Q: The target is a bacterial SpoVT-AbrB domain-containing protein, or possibly one domain of it, with this sequence: MSNIVVTSTGFRKFHAEINEGDNKDRRYDVTVPEELIRELKLTEDDLAKVVHQSFTFLLEREPTSSIMPQFSLDVISRYFPDYMETLRKRI

The starting design is a 90-residue minibinder: SKAYMFMFLAQFEEYLRKAGPLDPDVAENFDRLKRALEDEDDEEARRLFDEIIEKYRGYLDEETVEELEENMKAFLEFRKEEREREREQQ

Where do the two meet?

A: Every structure and binding effect here is a computational prediction rather than a laboratory measurement. The target offers a loop from Ser65 to Pro69, strand residues Gln70 and Phe71, and a helix bearing Val75, Arg78 and Tyr79, with Glu62 and Phe80 nearby. The binder's first helix lies across the target's loop and helix, while its fourth follows the loop to Gln70. Each variant is compared with the baseline, the best design up to that point.

Q: Before I order Met7Leu + Phe78Tyr, is it predicted to hurt binding?

A: Yes, predicted binding suffers, and the baseline stays. In the starting design, binder Met7 rests against target Val75, and binder Phe78 against target Ser65 and Ser66. The variant has no reliable docked structure, so its contacts are unknown and neither swap can be singled out.

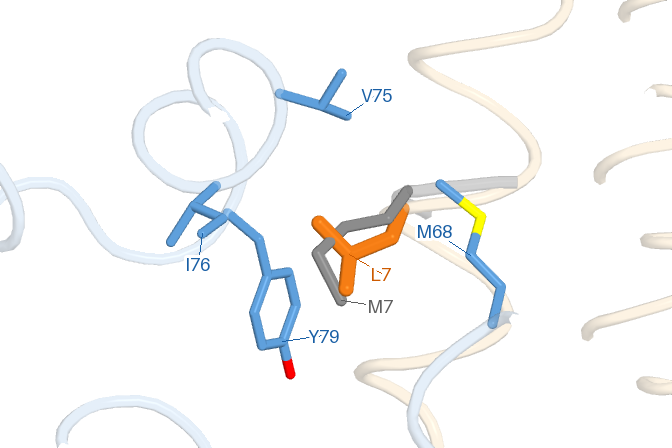
Met7Leu near target Met68, Val75, Ile76 and Tyr79, with the old side chain gray, the new one orange and target residues blue. Each close-up shows one of several predicted models, with close polar atoms joined by dashes; the text goes by what most predictions agree on, which may be fewer bonds.

Q: If Ser1Asn went into the binder, would the modelled complex be more or less stable?

A: Less stable, by prediction, so the swap is dropped. Binder Ser1 hydrogen-bonds to target Glu62. Asparagine can donate such a bond too, but its longer reach may not suit the spacing. That is a guess, since the variant's placement is uncertain.

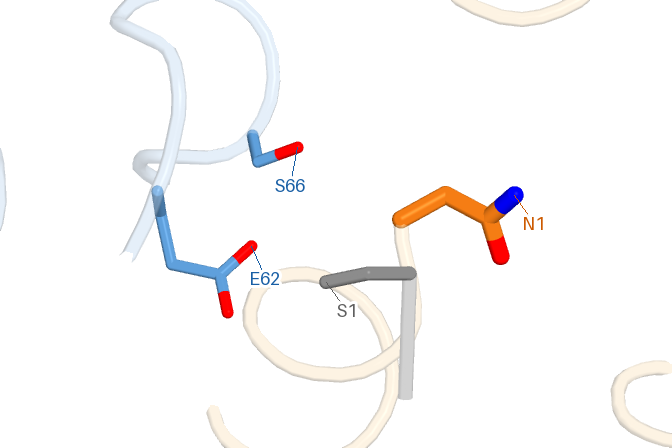
Ser1Asn beside target Glu62 and Ser66.

Q: Is binding expected to be lost with Tyr4Pro?

A: Yes, predicted binding declines, and Tyr4 stays. Its ring lies along target Ser66, Ile67 and Met68. No trustworthy arrangement emerges with proline, which offers much less surface and could also disturb the binder's first helix.

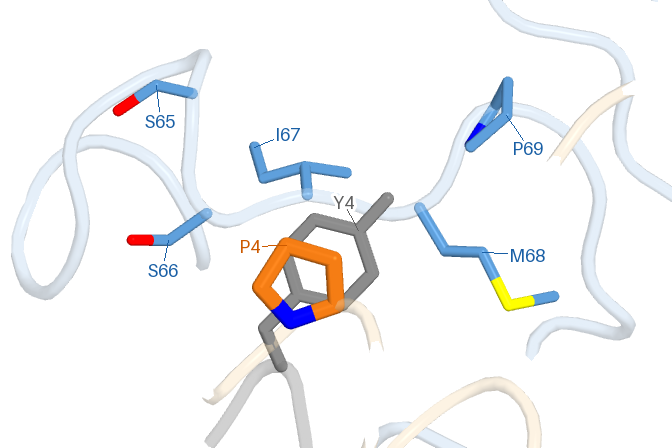
Tyr4Pro beside the target loop from Ser65 to Pro69.

Q: Does Asn71Arg + Glu81Ser make the predicted association less stable?

A: Yes, the modelled association weakens, and neither swap is kept. Binder Asn71 hydrogen-bonds to the backbone of target Gln70, while binder Glu81 has no lasting contact. Arginine may be too long to make that bond, but the variant docks without confidence and the serine could contribute too.

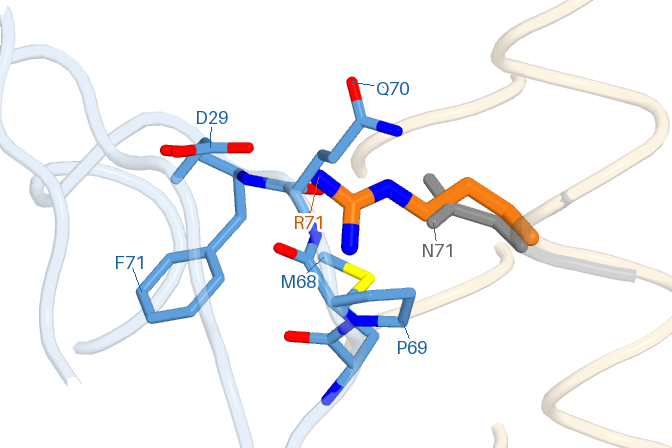
Asn71Arg, laid onto the earlier design's pose, with target Asp29, Met68, Pro69, Gln70 and Phe71.

Q: Would ordering Phe6Arg + Phe8Tyr cost me predicted binding?

A: Yes, predicted binding suffers, so the baseline holds. Binder Phe6 leans on target Arg78 and Tyr79, and binder Phe8 only grazes target Met68. An arginine at position 6 would trade a ring for a positive charge near the target's own arginine. Repulsion is plausible, though two swaps and no dependable structure leave the cause open.

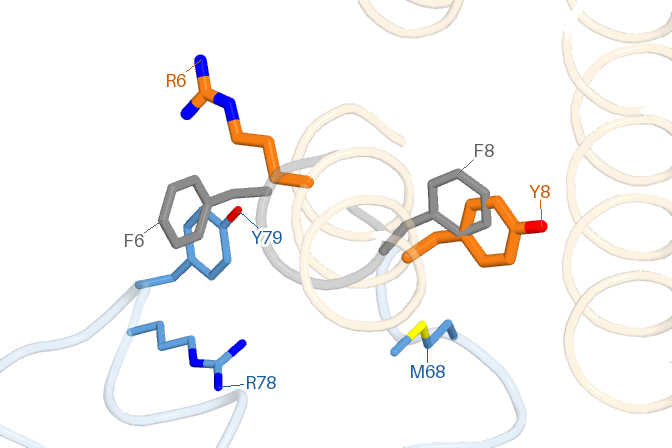
Phe6Arg and Phe8Tyr with target Met68, Arg78 and Tyr79.

Q: With Gln11Phe + Glu67Leu, would the computed complex be more or less stable?

A: Less stable in the prediction, and both swaps are discarded. Binder Gln11 touches target Met68 and Phe71, and binder Glu67 touches target Gln70. Both replacements lack polar groups, which may suit a site with exposed backbone and an amide poorly. The new contacts cannot be read with any confidence.

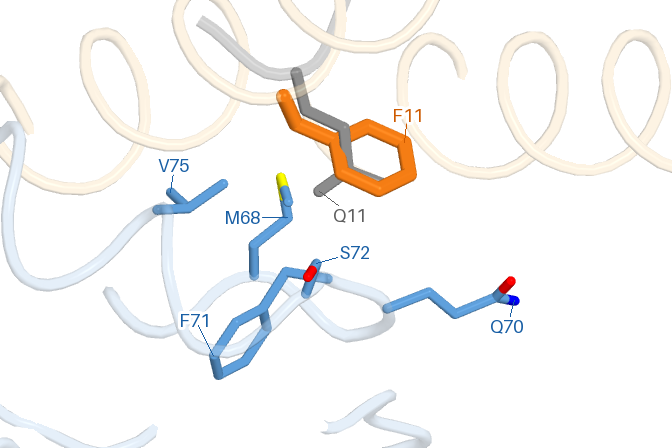
Gln11Phe with target Met68, Gln70, Phe71, Ser72 and Val75.

Q: Is predicted binding lost with Tyr4Val?

A: Yes, it is expected to decline, and the starting design remains the baseline. As with proline, no convincing complex forms in the model. Both replacements are small and sit poorly in helices, so the loss could reflect less coverage of target Ser66 to Met68, a weaker binder helix, or both.

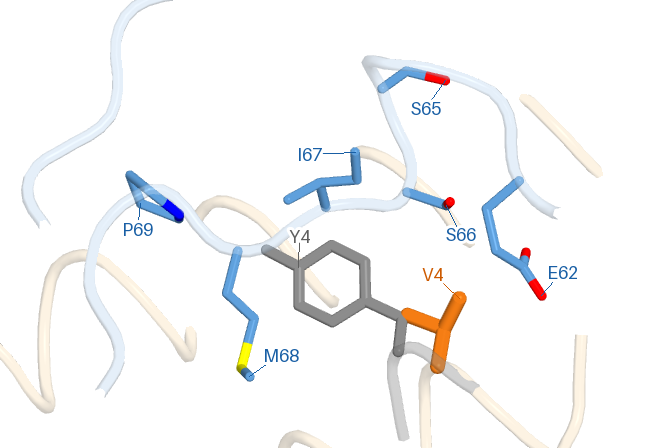
Tyr4Val with target Glu62 and the loop from Ser65 to Pro69.

Q: Does Glu70Val make the modelled association less stable?

A: No, the predicted association becomes far more stable, and this variant is the new baseline. Binder Glu70 hydrogen-bonds to target Gln70, whereas valine nestles against both Pro69 and Gln70. A compact nonpolar group covering the proline ring is apparently worth more than an exposed hydrogen bond, for which water competes.

Elsewhere, binder Asn71 gains contact with target Met68, binder Gln11 loses target Phe71, and binder Glu14 comes close to the like-charged target Asp74.

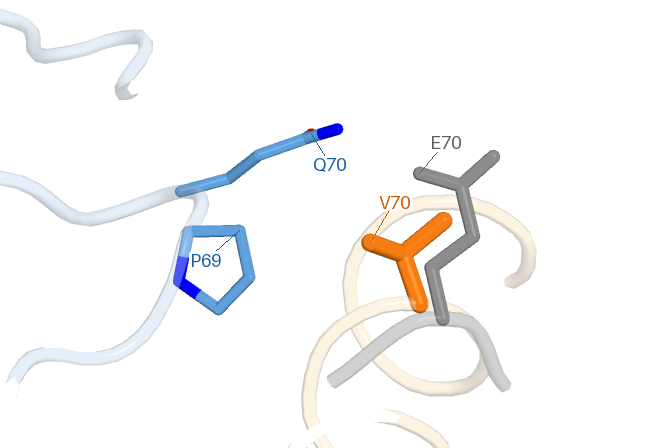
Glu70Val with target Pro69 and Gln70.

Q: Before Glu67Thr + Phe78Tyr goes on my order sheet, is it expected to hurt binding?

A: No, it helps predicted binding, and both swaps join the baseline. Binder Thr67 keeps glutamate's contact with target Gln70 and adds a hydrogen bond to it. Binder Tyr78 still lies against target Ser65 and Ser66, now with a hydrogen bond to Ser66. The close approach of binder Glu14 to target Asp74 also disappears. Any of these could help, and the credit cannot be divided between the swaps.

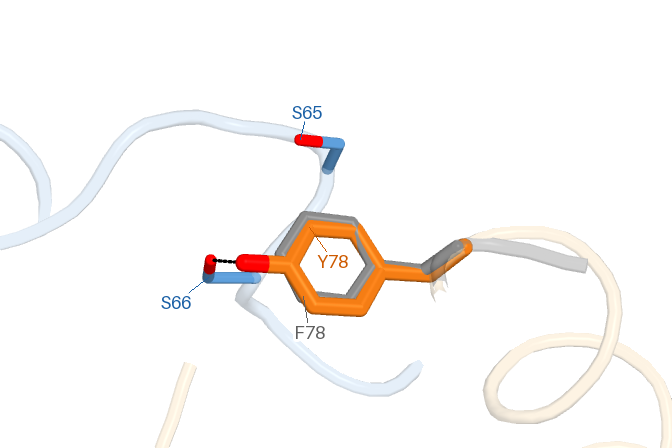
Phe78Tyr with target Ser65 and Ser66.

Q: If Met7Glu went in, would the predicted complex be more or less stable?

A: Far less stable in the model, so Met7 stays. In this baseline it sits against target Val75 and Tyr79. Glutamate would bring a charge into that hydrophobic patch, where shedding its water is probably costly. The variant has no credible bound position.

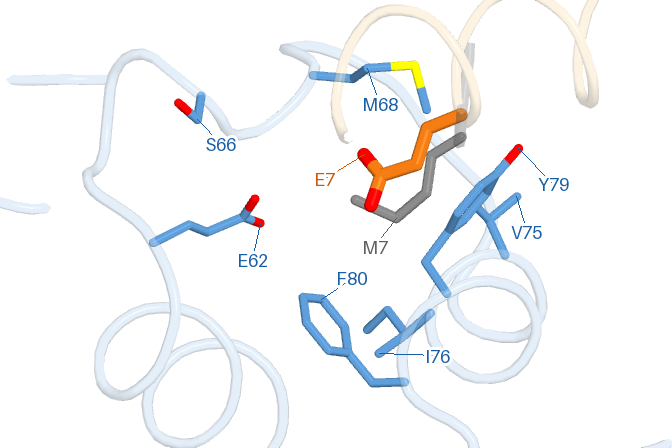
Met7Glu with target Glu62, Ser66, Met68, Val75, Ile76, Tyr79 and Phe80.

Q: Is binding predicted to be lost with Val70Ala?

A: Yes, computed binding declines, and valine is retained. Alanine only brushes target Pro69 and Gln70, and a new contact between binder Asn71 and target Pro69 does not make up the difference. This suggests that valine does more than remove glutamate's charge: its extra bulk fills useful space.

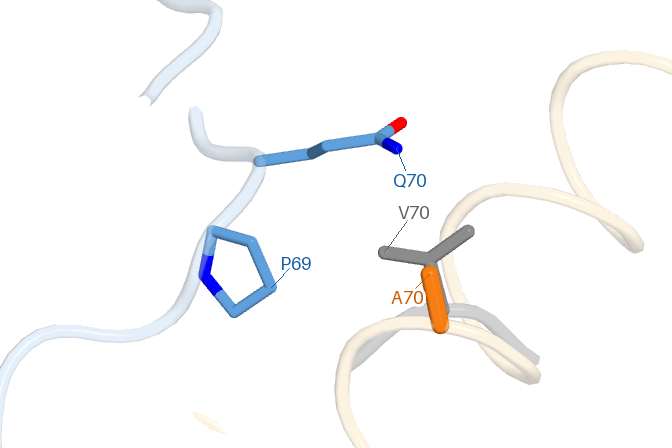
Val70Ala with target Pro69 and Gln70.

Q: Does Tyr78Leu make the computed association less stable?

A: No, association is predicted to become more stable, and Leu78 enters the baseline. Leucine keeps the contacts with target Ser65 and Ser66 while giving up the hydrogen bond to Ser66, so that bond appears dispensable. The contacts do not explain the gain, although leucine may fit the loop more easily or steady the binder's fourth helix.

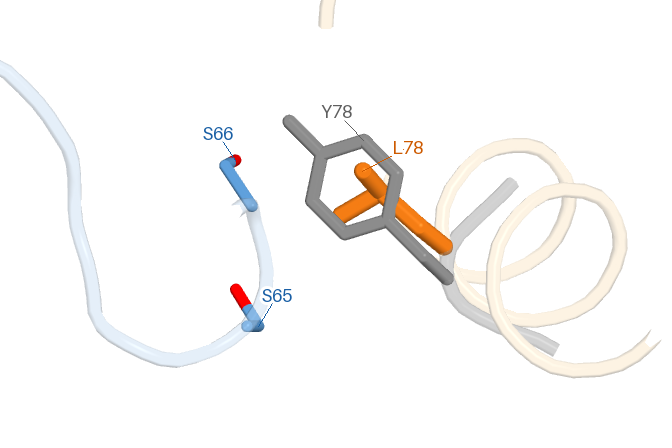
Tyr78Leu with target Ser65 and Ser66.

Q: Before I order Phe6Tyr + Glu82Leu, does it hurt predicted binding?

A: No, it is predicted to help, and both swaps are carried forward. Binder Phe6 touches target Arg78 and Tyr79, while tyrosine touches only Tyr79. Binder position 82 has no persistent target contact before or after.

Nearby, binder Met7 gains target Met68 and Ile76, and binder Ala10 comes up against target Arg78. The first helix may be seating more snugly, but which swap is responsible is unknown.

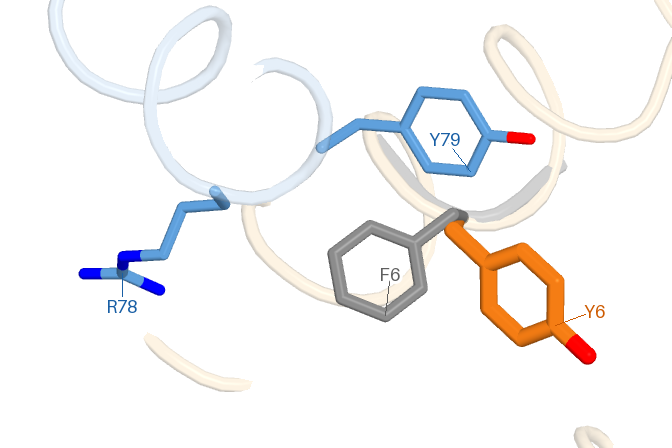
Phe6Tyr with target Arg78 and Tyr79.

Q: If Met7Leu went in alone, would the modelled complex be more or less stable?

A: Far less stable, by prediction, and the baseline is unchanged. Binder Met7 now reaches target Met68, Val75 and Ile76. Leucine keeps the first two but meets Tyr79 in place of Ile76. Binder Ala3 also loses target Phe80, while binder Tyr4 gains target Pro69. Being hydrophobic seems insufficient here: methionine's slender, flexible chain probably reaches where branched leucine cannot.

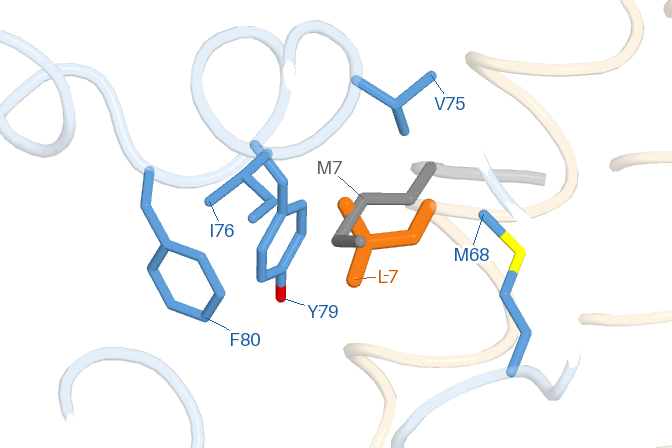
Met7Leu with target Met68, Val75, Ile76, Tyr79 and Phe80.

Q: Is predicted binding lost with Met7Leu + Asp31Gln?

A: Yes, it is expected to decline sharply, and neither swap is kept. Binder Leu7 again exchanges target Ile76 for Tyr79. Position 31, on the binder's second helix, makes no regular target contact with either residue. New hydrogen bonds from binder Ser1 to target Ser66, and between the binder's Ala10 backbone and target Arg78, do not compensate.

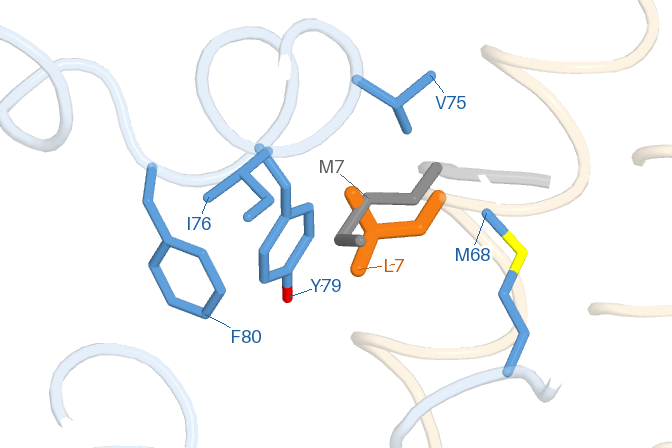
Met7Leu, from the variant with Asp31Gln, among target Met68, Val75, Ile76, Tyr79 and Phe80.

Q: Does Met7Leu + Glu14Met make the predicted association less stable?

A: Yes, the modelled association becomes far less stable, so the baseline stands. Binder Leu7 once more misses target Ile76, and binder Ala3 loses target Phe80. Binder Glu14 has a salt bridge with target Arg78, which methionine replaces with nonpolar contact to Val75 and Arg78. Since Met7Leu alone brings a large predicted loss, this says little about the bridge's worth.

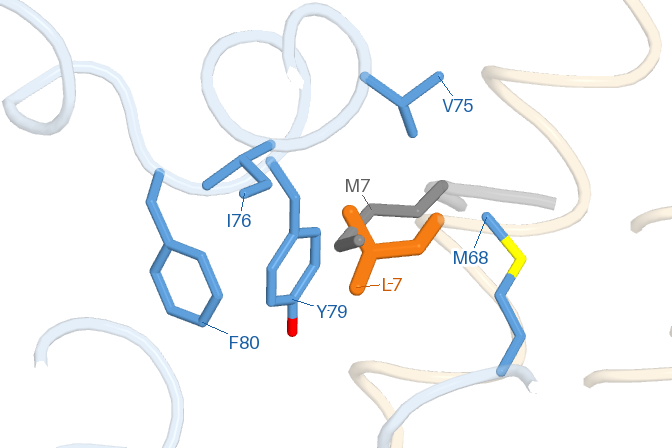
Met7Leu, from the variant with Glu14Met, among target Met68, Val75, Ile76, Tyr79 and Phe80.

Q: Before I put Glu63Asn on the order sheet, is it predicted to hurt binding?

A: No, it is essentially neutral in the prediction, and the baseline keeps Glu63. That glutamate forms a salt bridge with target Lys13, whereas asparagine makes no sustained contact. The bridge seems to add little, perhaps because water competes well for both charges.

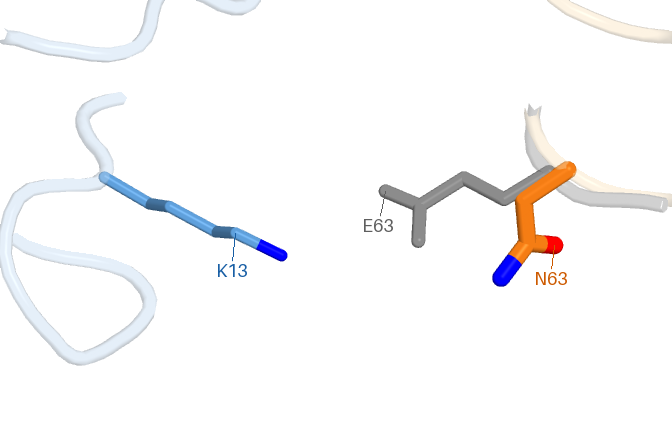
Glu63Asn with target Lys13.

Q: Which design comes out best overall?

A: The one carrying Phe6Tyr + Glu67Thr + Glu70Val + Phe78Leu + Glu82Leu. It is predicted to bind far better than the start, with a confidently modelled interface. Its sequence is: SKAYMYMFLAQFEEYLRKAGPLDPDVAENFDRLKRALEDEDDEEARRLFDEIIEKYRGYLDEETVETLEVNMKAFLELRKELREREREQQ

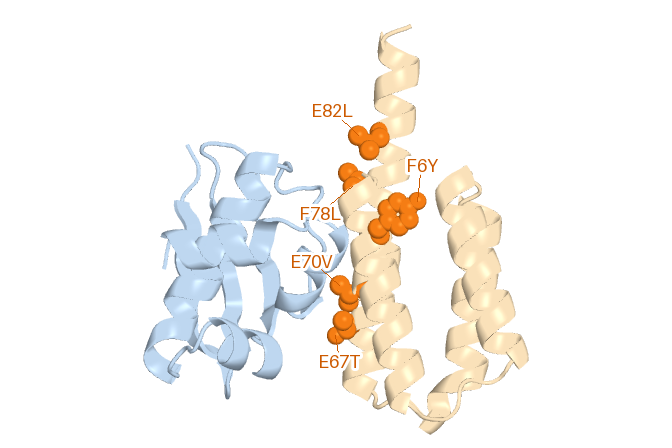
The whole final complex, with the target pale blue, the binder pale orange and side chains that differ from the start as orange spheres.

Q: What does this target want from a binder?

A: On the binder's first helix, the predictions favor methionine at position 7, reaching target Met68, Val75 and Ile76, and tyrosine at 4, covering the loop. They also favor keeping Ser1 beside target Glu62. On the fourth helix, they favor valine at 70 against target Pro69 and Gln70, and leucine over tyrosine at 78.

Binder Tyr6 beside target Tyr79, Thr67 bonding to target Gln70, and Leu82 have support only from paired swaps. The same caution applies to keeping binder Gln11 and Asn71, which both hydrogen-bond to the target's Gln70 backbone in the final model.

The predictions argue against leucine or glutamate at binder position 7, proline or valine at 4, and glutamate or alanine at 70. Overall, they reward well-fitted nonpolar contact more than the hydrogen bond to target Ser66 or the salt bridge to target Lys13.